User: The target is a heme-binding protein with this sequence: MAISLDEANKIVAGAIAKANELNIKINVAVVDAGGRLLAFNRMDGAIWGGAYGSQGKAVASAAFGRSSGELQERSESPIMKGILSAEGGHGIPSQGGLPVRRNGVVDGAVGVGGGTSQEDEDCSAAGIATIS

The starting nanobody is: QVQLVESGGGLVQAGGSLRLSCAASGYTDSILAYGWYRQAPGKERELVAGILTATGRTYYADSVKGRFTISRDNAKNTVYLQMNSLKPEDTAVYYCAALTDDPSVGDYWGQGTQVTVSS

Predicted starting complex, target first:
């Protein structure tokens, strides 16, 4: 079941609400199952490099169906590097991304950059929690 | 815990075709992706093609796009590399590799199969 635009916007809002609770500034991206961008917001004051980081984490998470944090310990894997390089290098296997999994199916992913690695992942999780 | 066995290599004239096979055994449900790599003498090992097990999505190095096709037979746990329009620069040892979901182990690699393309 595809992530709708309405659902993607709820995810973005939930991630930003969590960032406000944590007193951090983030970029948040939501992608579909194919890694194509559905929604993106950068908070005022967030570092612009996080626009690329958040999208890359979402792409990596969608591609492998795993948190991008789980992929991080595999970031030196020749297969991981090769596949993410074949995607034009836009997948980033670094903590902060989570798959949107519903009924055993990966419908897309969320990626966050701007806080610590765990804060980024917490924001992604809070975003996903807004949709049921 | 995963074993990979390549076959199908050999000597072929430029312009010819070969089909490589990679039979996977062991705990294959853990495999997230397969890759075909190659290494020519004196060069670094490079990704040629990859396939994701969850979606079947495929990836190719620019040097082989349009000539090589990676595919998978899920029923037989076998991955193929169809190599068409072969060139002498495709000469290398070709390796099948697997990325699993277990971060405590490295990637799994086959023994390699030699492909030699004569002009």
């Amino acid at each position: 079941m595809a992530i709708s635009l309405d659902e993607a916007n709820k995810i973005v809002a939930g991630a930003i609400a969590k960032a406000n609770e944590l007193n951090i500034k983030i970029n948040v991206a939501v992608v579909d199952a194919g890694g194509r961008l559905l929604a993106f917001n950068r908070m005022d004051g967030a570092i612009w490099g996080g626009a690329y980081g958040s999208q890359g984490k979402a792409v990596a998470s969608a591609a492998f169906g795993r948190s991008s944090g789980e992929l991080q310990e595999r970031s030196e894997s020749p297969i991981m590097k090769g596949i993410l390089s074949a995607e034009g290098g836009h997948g980033i296997p670094s903590q902060g991304g989570l798959p949107v999994r519903r009924n055993g199916v990966v419908d897309g992913a969320v990626g966050v950059g701007g806080g610590t690695s765990q804060e980024d992942e917490d924001c992604s999780a809070a975003g996903i929690a807004t949709i049921s | 815990q995963v074993q990979l066995v390549e076959s199908g290599g050999g000597l072929v004239q430029a312009g010819g075709s070969l089909r490589l096979s990679c039979a996977a055994s062991g705990y294959t449900d853990s495999i997230l992706a397969y890759g075909w790599y190659r290494q020519a003498p004196g060069k670094e090992r490079e990704l040629v093609a990859g396939i994701l097990t969850a979606t079947g999505r495929t990836y190719y190095a620019d040097s082989v796009k349009g000539r090589f096709t990676i595919s998978r037979d899920n029923a037989k746990n076998t991955v193929y590399l169809q190599m068409n329009s072969l060139k002498p620069e495709d000469t290398a040892v070709y390796y099948c590799a697997a990325l699993t979901d277990d971060p405590s182990v490295g990637d799994y690699w086959g023994q390699g199969t030699q492909v030699t393309v004569s002009s």

Where do they meet?

Model: The site spans helices and loops on the target, where nonpolar A63, F64, P78, I79 and I83 are bordered by charged R66, E73, R74 and E87. The binder covers it with its CDR loops and some framework residues. Numbering is sequential along each chain, not by an antibody scheme. All structures and outcomes here are computed, with binding judged from predicted interfaces rather than measured. Each mutant is compared with the parent, the best binder so far.

User: What does the replacement A97W do?

Model: The modelled interaction gets weaker, so the parent stays. A97, at the base of the binder's CDR3, rests against target I79. The mutant has no reliable predicted placement, which suggests there is too little room for tryptophan's large ring system.

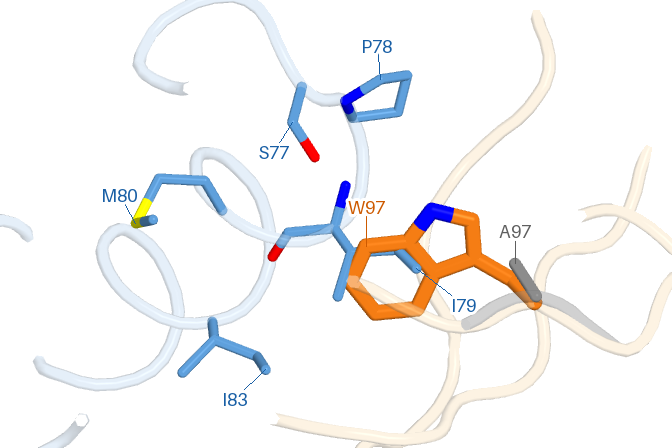
A97W laid onto the parent's pose, with the old side chain gray, the new one orange and target S77, P78, I79, M80 and I83 blue. Only one of the repeated predictions is pictured each time, with dashes for its possible hydrogen bonds; a bond that most other predictions lack is treated as absent in the text.

User: What about R57K/D107Y?

Model: This pair makes the modelled interaction much weaker and is dropped. In CDR2, binder R57 forms a salt bridge with target E87 and a hydrogen bond to the target's G34 backbone. In CDR3, binder D107 pairs with target R74 and hydrogen-bonds to target S77 and the I79 backbone. The mutant cannot be placed with confidence. Lysine's shorter reach or tyrosine's bulk could be responsible.

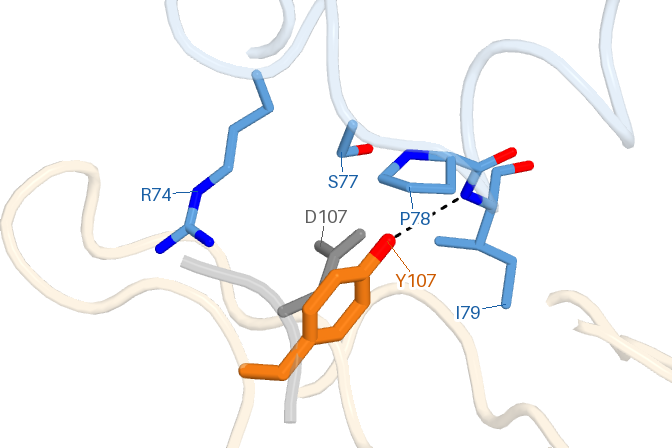
D107Y beside target R74, S77, P78 and I79.

User: And L52R/D107Y?

Model: Again the modelled interaction is far weaker, and the parent stands. Binder L52, in CDR2, sits against target A63, F64 and I83, a nonpolar patch that may suit a long, charged arginine poorly. The new contacts are uncertain. Suspicion falls on D107Y, which the previous mutant shares, but neither mutant isolates it.

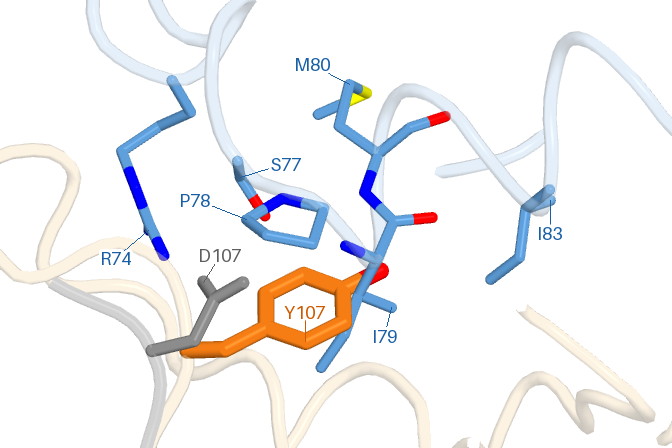
D107Y laid onto the parent's pose, near target R74, S77, P78 and I79.

User: How does R57N/A97V fare?

Model: The modelled interaction is about the same, and neither replacement is kept. Binder N57 hydrogen-bonds to the backbone of target A33 instead of G34, giving up both the salt bridge to target E87 and a potentially repulsive approach to target R36. Binder V97 still touches target I79. Elsewhere, binder T55 and L99 gain contacts, while Y37 and D107 lose some hold on target I79. These shifts may cancel, and position 97 appears to tolerate a little extra bulk.

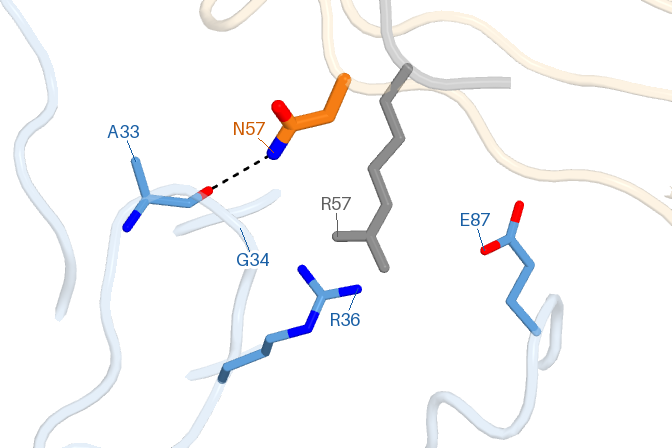
R57N with target A33, G34, R36 and E87.

User: What happens with L99F?

Model: The modelled interaction gets stronger, and this mutant becomes the parent. Leucine at this CDR3 position contacts target F64, R74 and I79. Phenylalanine keeps those and also reaches target L71, S77 and M80, although binder P103 loses touch with target E73. In this parent, the ring probably fills a largely nonpolar hollow more completely.

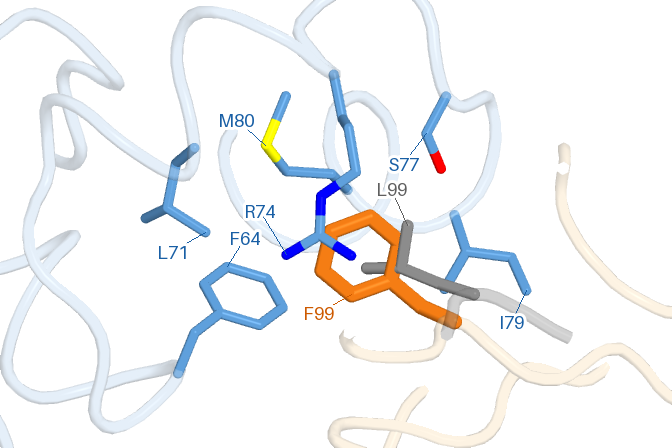
L99F among target F64, L71, R74, S77, I79 and M80.

User: What is the effect of L32R/P103Y?

Model: A much weaker modelled interaction, so both are discarded. In the parent, L32 in CDR1 lies against target R66, and P103 in CDR3 against target R74. No dependable pose emerges for the mutant. The new arginine may be repelled by target R66, or losing proline may loosen CDR3, but the effects cannot be separated.

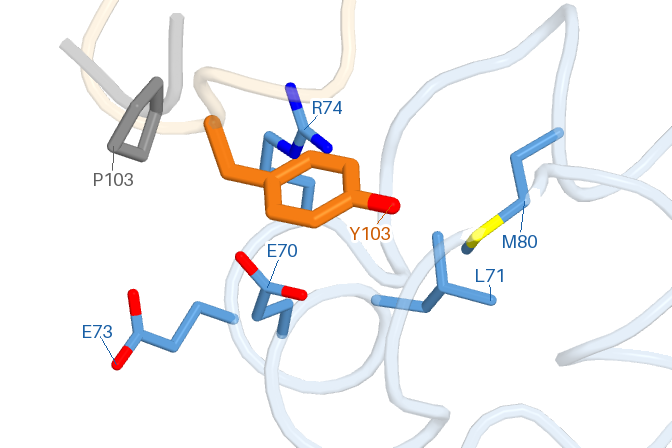
P103Y laid onto the parent's pose, with target E70, L71, E73, R74 and M80.

User: And L52A/D101L?

Model: The modelled interaction becomes much stronger, and both replacements join L99F in the parent. In CDR3, binder D101 has a salt bridge with target R66, whereas L101 lies against target R66, E70 and L71. Charged side chains have hydrocarbon stems, which leucine can cover along with a nonpolar neighbour.

In CDR2, the smaller A52 keeps target I83 but lets go of A63 and F64, while binder T55 gains a hydrogen bond to the target's A63 backbone. In the framework, L47 moves from target G82 to P78 and I79, and binder Y37 loses its hydrogen bonds to their backbones. The binder seems to settle differently, and neither replacement can take the credit alone.

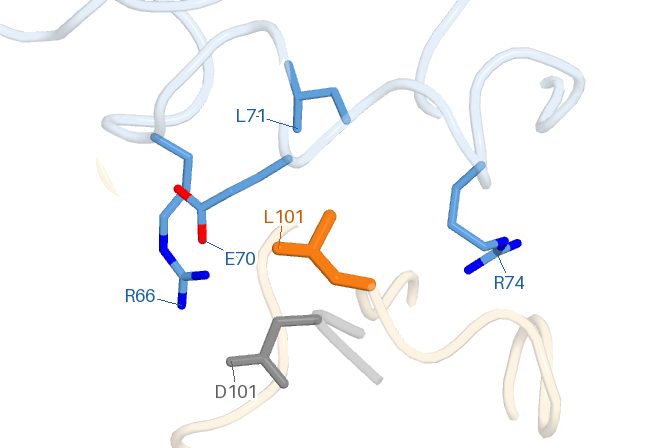
D101L, with the old binder laid onto the new pose, beside target R66, E70, L71 and R74.

User: What does T55S/F99L do?

Model: It strengthens the modelled interaction and becomes the parent, returning position 99 to leucine. In CDR2, S55 keeps threonine's contact and backbone hydrogen bond with target A63. Binder L99 retains target R74, I79 and M80 but gives up F64 and S77. Binder A52 and A54 now meet target F64, while binder R57 leaves target A63. Perhaps the smaller side chains let CDR2 close over that ring, making phenylalanine unnecessary at 99, though the share of each replacement is unknown.

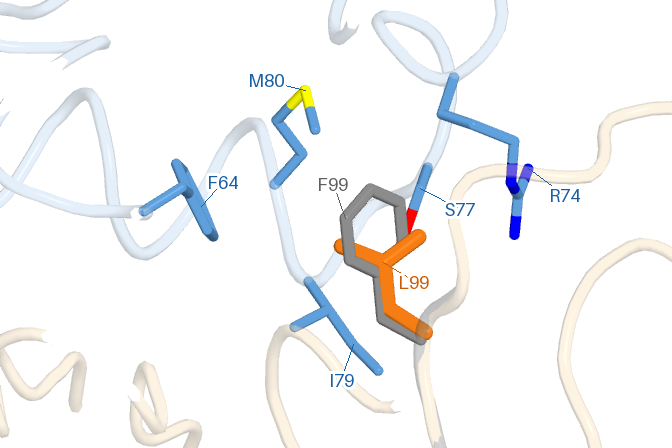
F99L with target F64, R74, S77, I79 and M80.

User: How about I51V?

Model: The modelled interaction hardly changes, so the parent stays. Both isoleucine and valine at this CDR2 position only graze target I83, so shortening the side chain probably costs little.

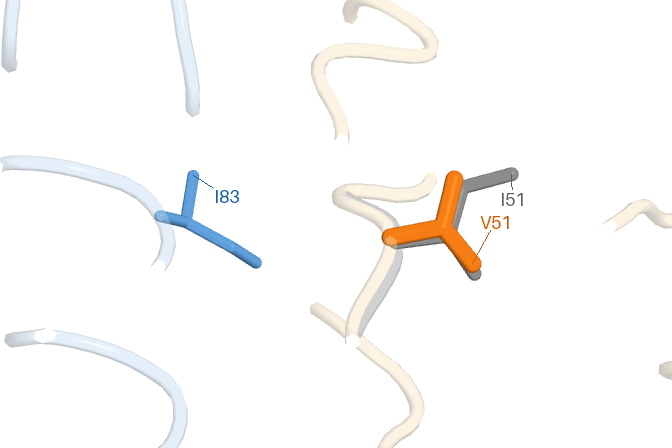
I51V next to target I83.

User: And G106L?

Model: There is no clear change in the modelled interaction, and glycine is retained. Binder G106, in CDR3, only brushes target R74, while L106 hydrogen-bonds to it through its own backbone. The contacts do not explain why that bond brings no gain.

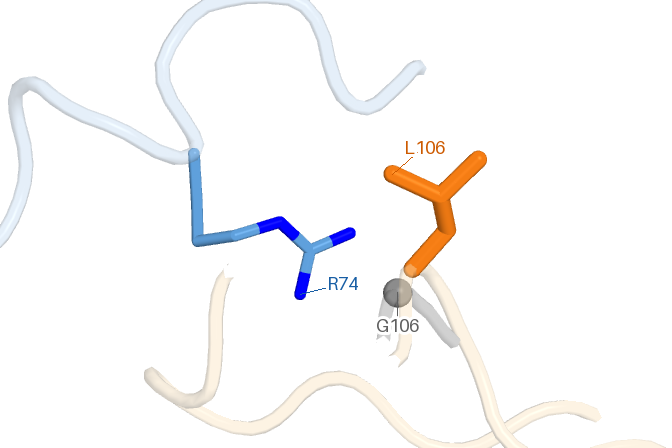
G106L beside target R74.

User: What comes of A52L/L101E?

Model: The modelled interaction gets far weaker, and the parent is kept. Binder A52 fits against target F64 and I83, and binder L101 against target E70 and L71. The mutant's placement is uncertain. Glutamate may be repelled by target E70, and leucine may crowd the resettled CDR2. Still, the starting binder accommodates L52 together with an acidic D101, so any such penalty probably depends on side-chain reach and context.

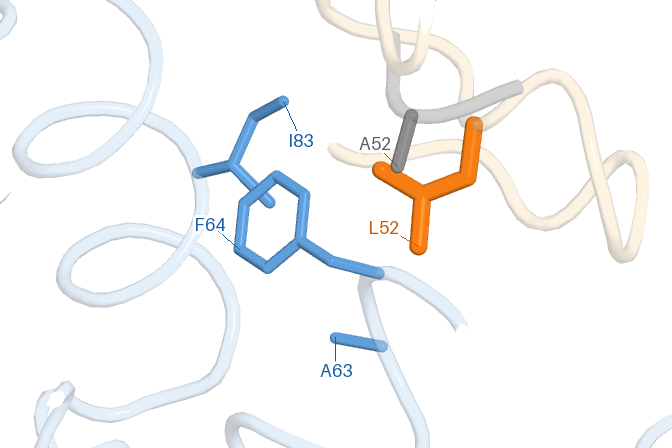
A52L with target A63, F64 and I83.

User: What about D102I?

Model: The modelled interaction holds about level, and the replacement is not adopted. Binder D102, in CDR3, scarcely reaches target R74, and isoleucine makes no lasting target contact. Its neighbour L101 picks up target R66, with no evident benefit.

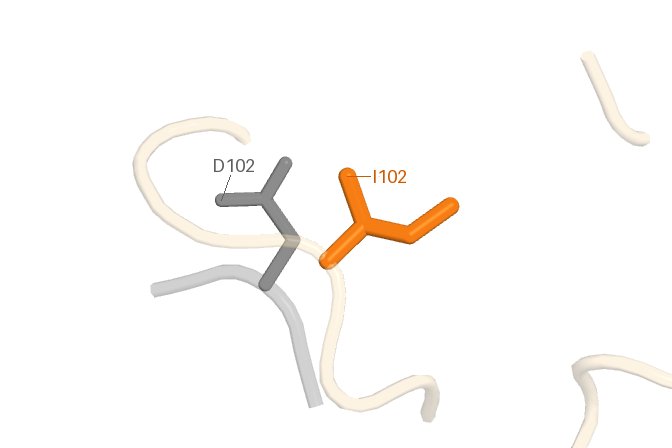
D102I, with no target residue close enough to be drawn.

User: How does T58D do?

Model: It leaves the modelled interaction much as it is, and the parent stands. Either residue at this CDR2 position only skims target A86, so the added charge probably has little to act on.

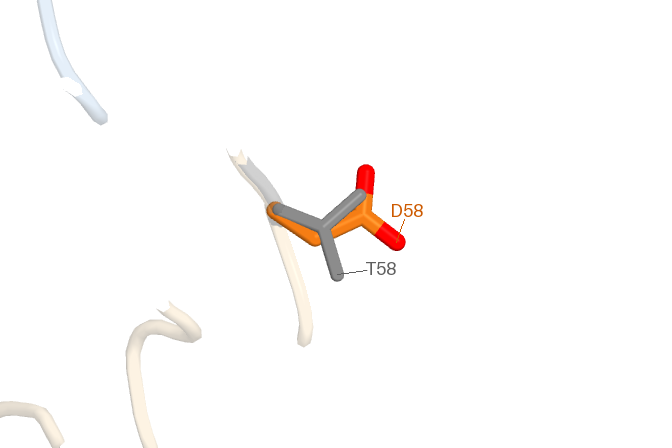
T58D, with no target residue near enough to show.

User: And D107N?

Model: The modelled interaction is essentially unchanged, so aspartate stays. The salt bridge from binder D107 to target R74 gives way to faint contact with target R74 and I79. The charge therefore seems dispensable in this parent. If D107Y contributes to the earlier losses, bulk may be the likelier cause.

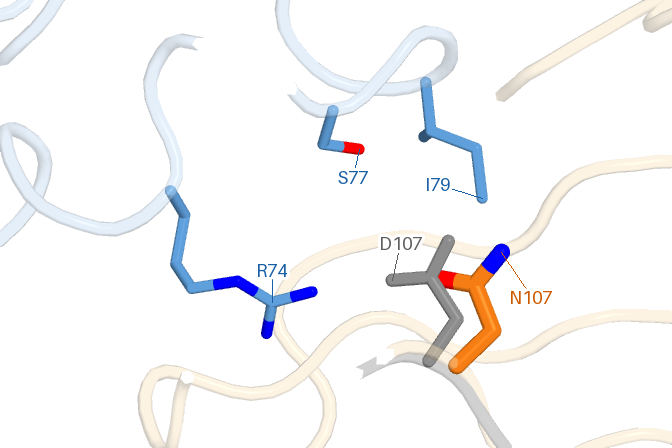
D107N near target R74, S77 and I79.

User: What does Y59F do?

Model: The modelled interaction stays about as strong, and the parent is retained. Both rings at this CDR2 position lie on target G82 and I83, which suggests that tyrosine's hydroxyl adds little here.

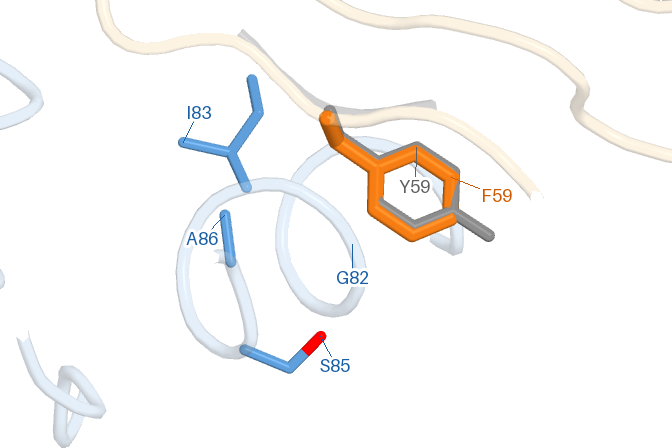
Y59F with target G82, I83, S85 and A86.

User: Which design is best overall?

Model: The one carrying L52A/T55S/D101L, whose modelled interaction is much stronger than the starting binder's and whose interface is confidently predicted.

Its sequence is: QVQLVESGGGLVQAGGSLRLSCAASGYTDSILAYGWYRQAPGKERELVAGIATASGRTYYADSVKGRFTISRDNAKNTVYLQMNSLKPEDTAVYYCAALTLDPSVGDYWGQGTQVTVSS

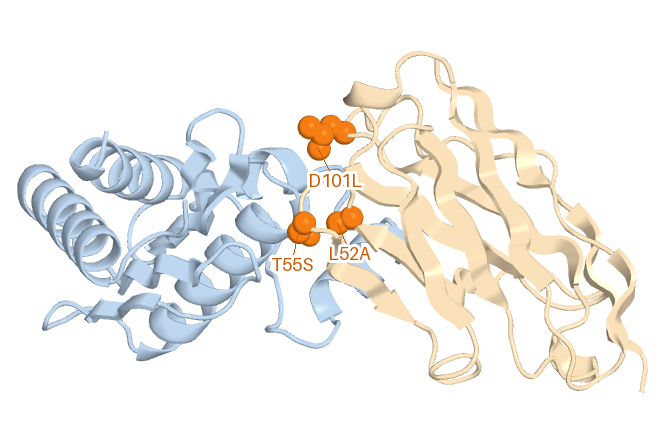
The whole final complex, with the target pale blue, the binder pale orange and side chains that differ from the start as orange spheres.

User: What does this target want from a binder?

Model: The predictions favor close nonpolar packing with modestly sized side chains. In CDR3, that means leucine at 101 against target E70 and L71, and a hydrophobic residue at 99 over target I79 and M80, its best size depending on the rest of the binder. In CDR2, they favor small residues, with A52 and A54 against target F64 and S55 hydrogen-bonding to the target's A63 backbone. The evidence for 52, 55 and 101 comes from paired replacements.

Around these, framework Y37 and L47 cover target P78 and I79, an aromatic ring at binder 59 covers target I83, and binder R57 hydrogen-bonds to the nearby target backbone. Salt bridges appear less important than fit, and binder positions 51, 58, 102 and 106 tolerate the replacements tried without predicted gain.

The predictions argue against tryptophan at binder 97. Less certainly, because they appear only in pairs, the binder residues to avoid also include arginine at 32 or 52, tyrosine at 103 or 107, and leucine at 52 combined with glutamate at 101.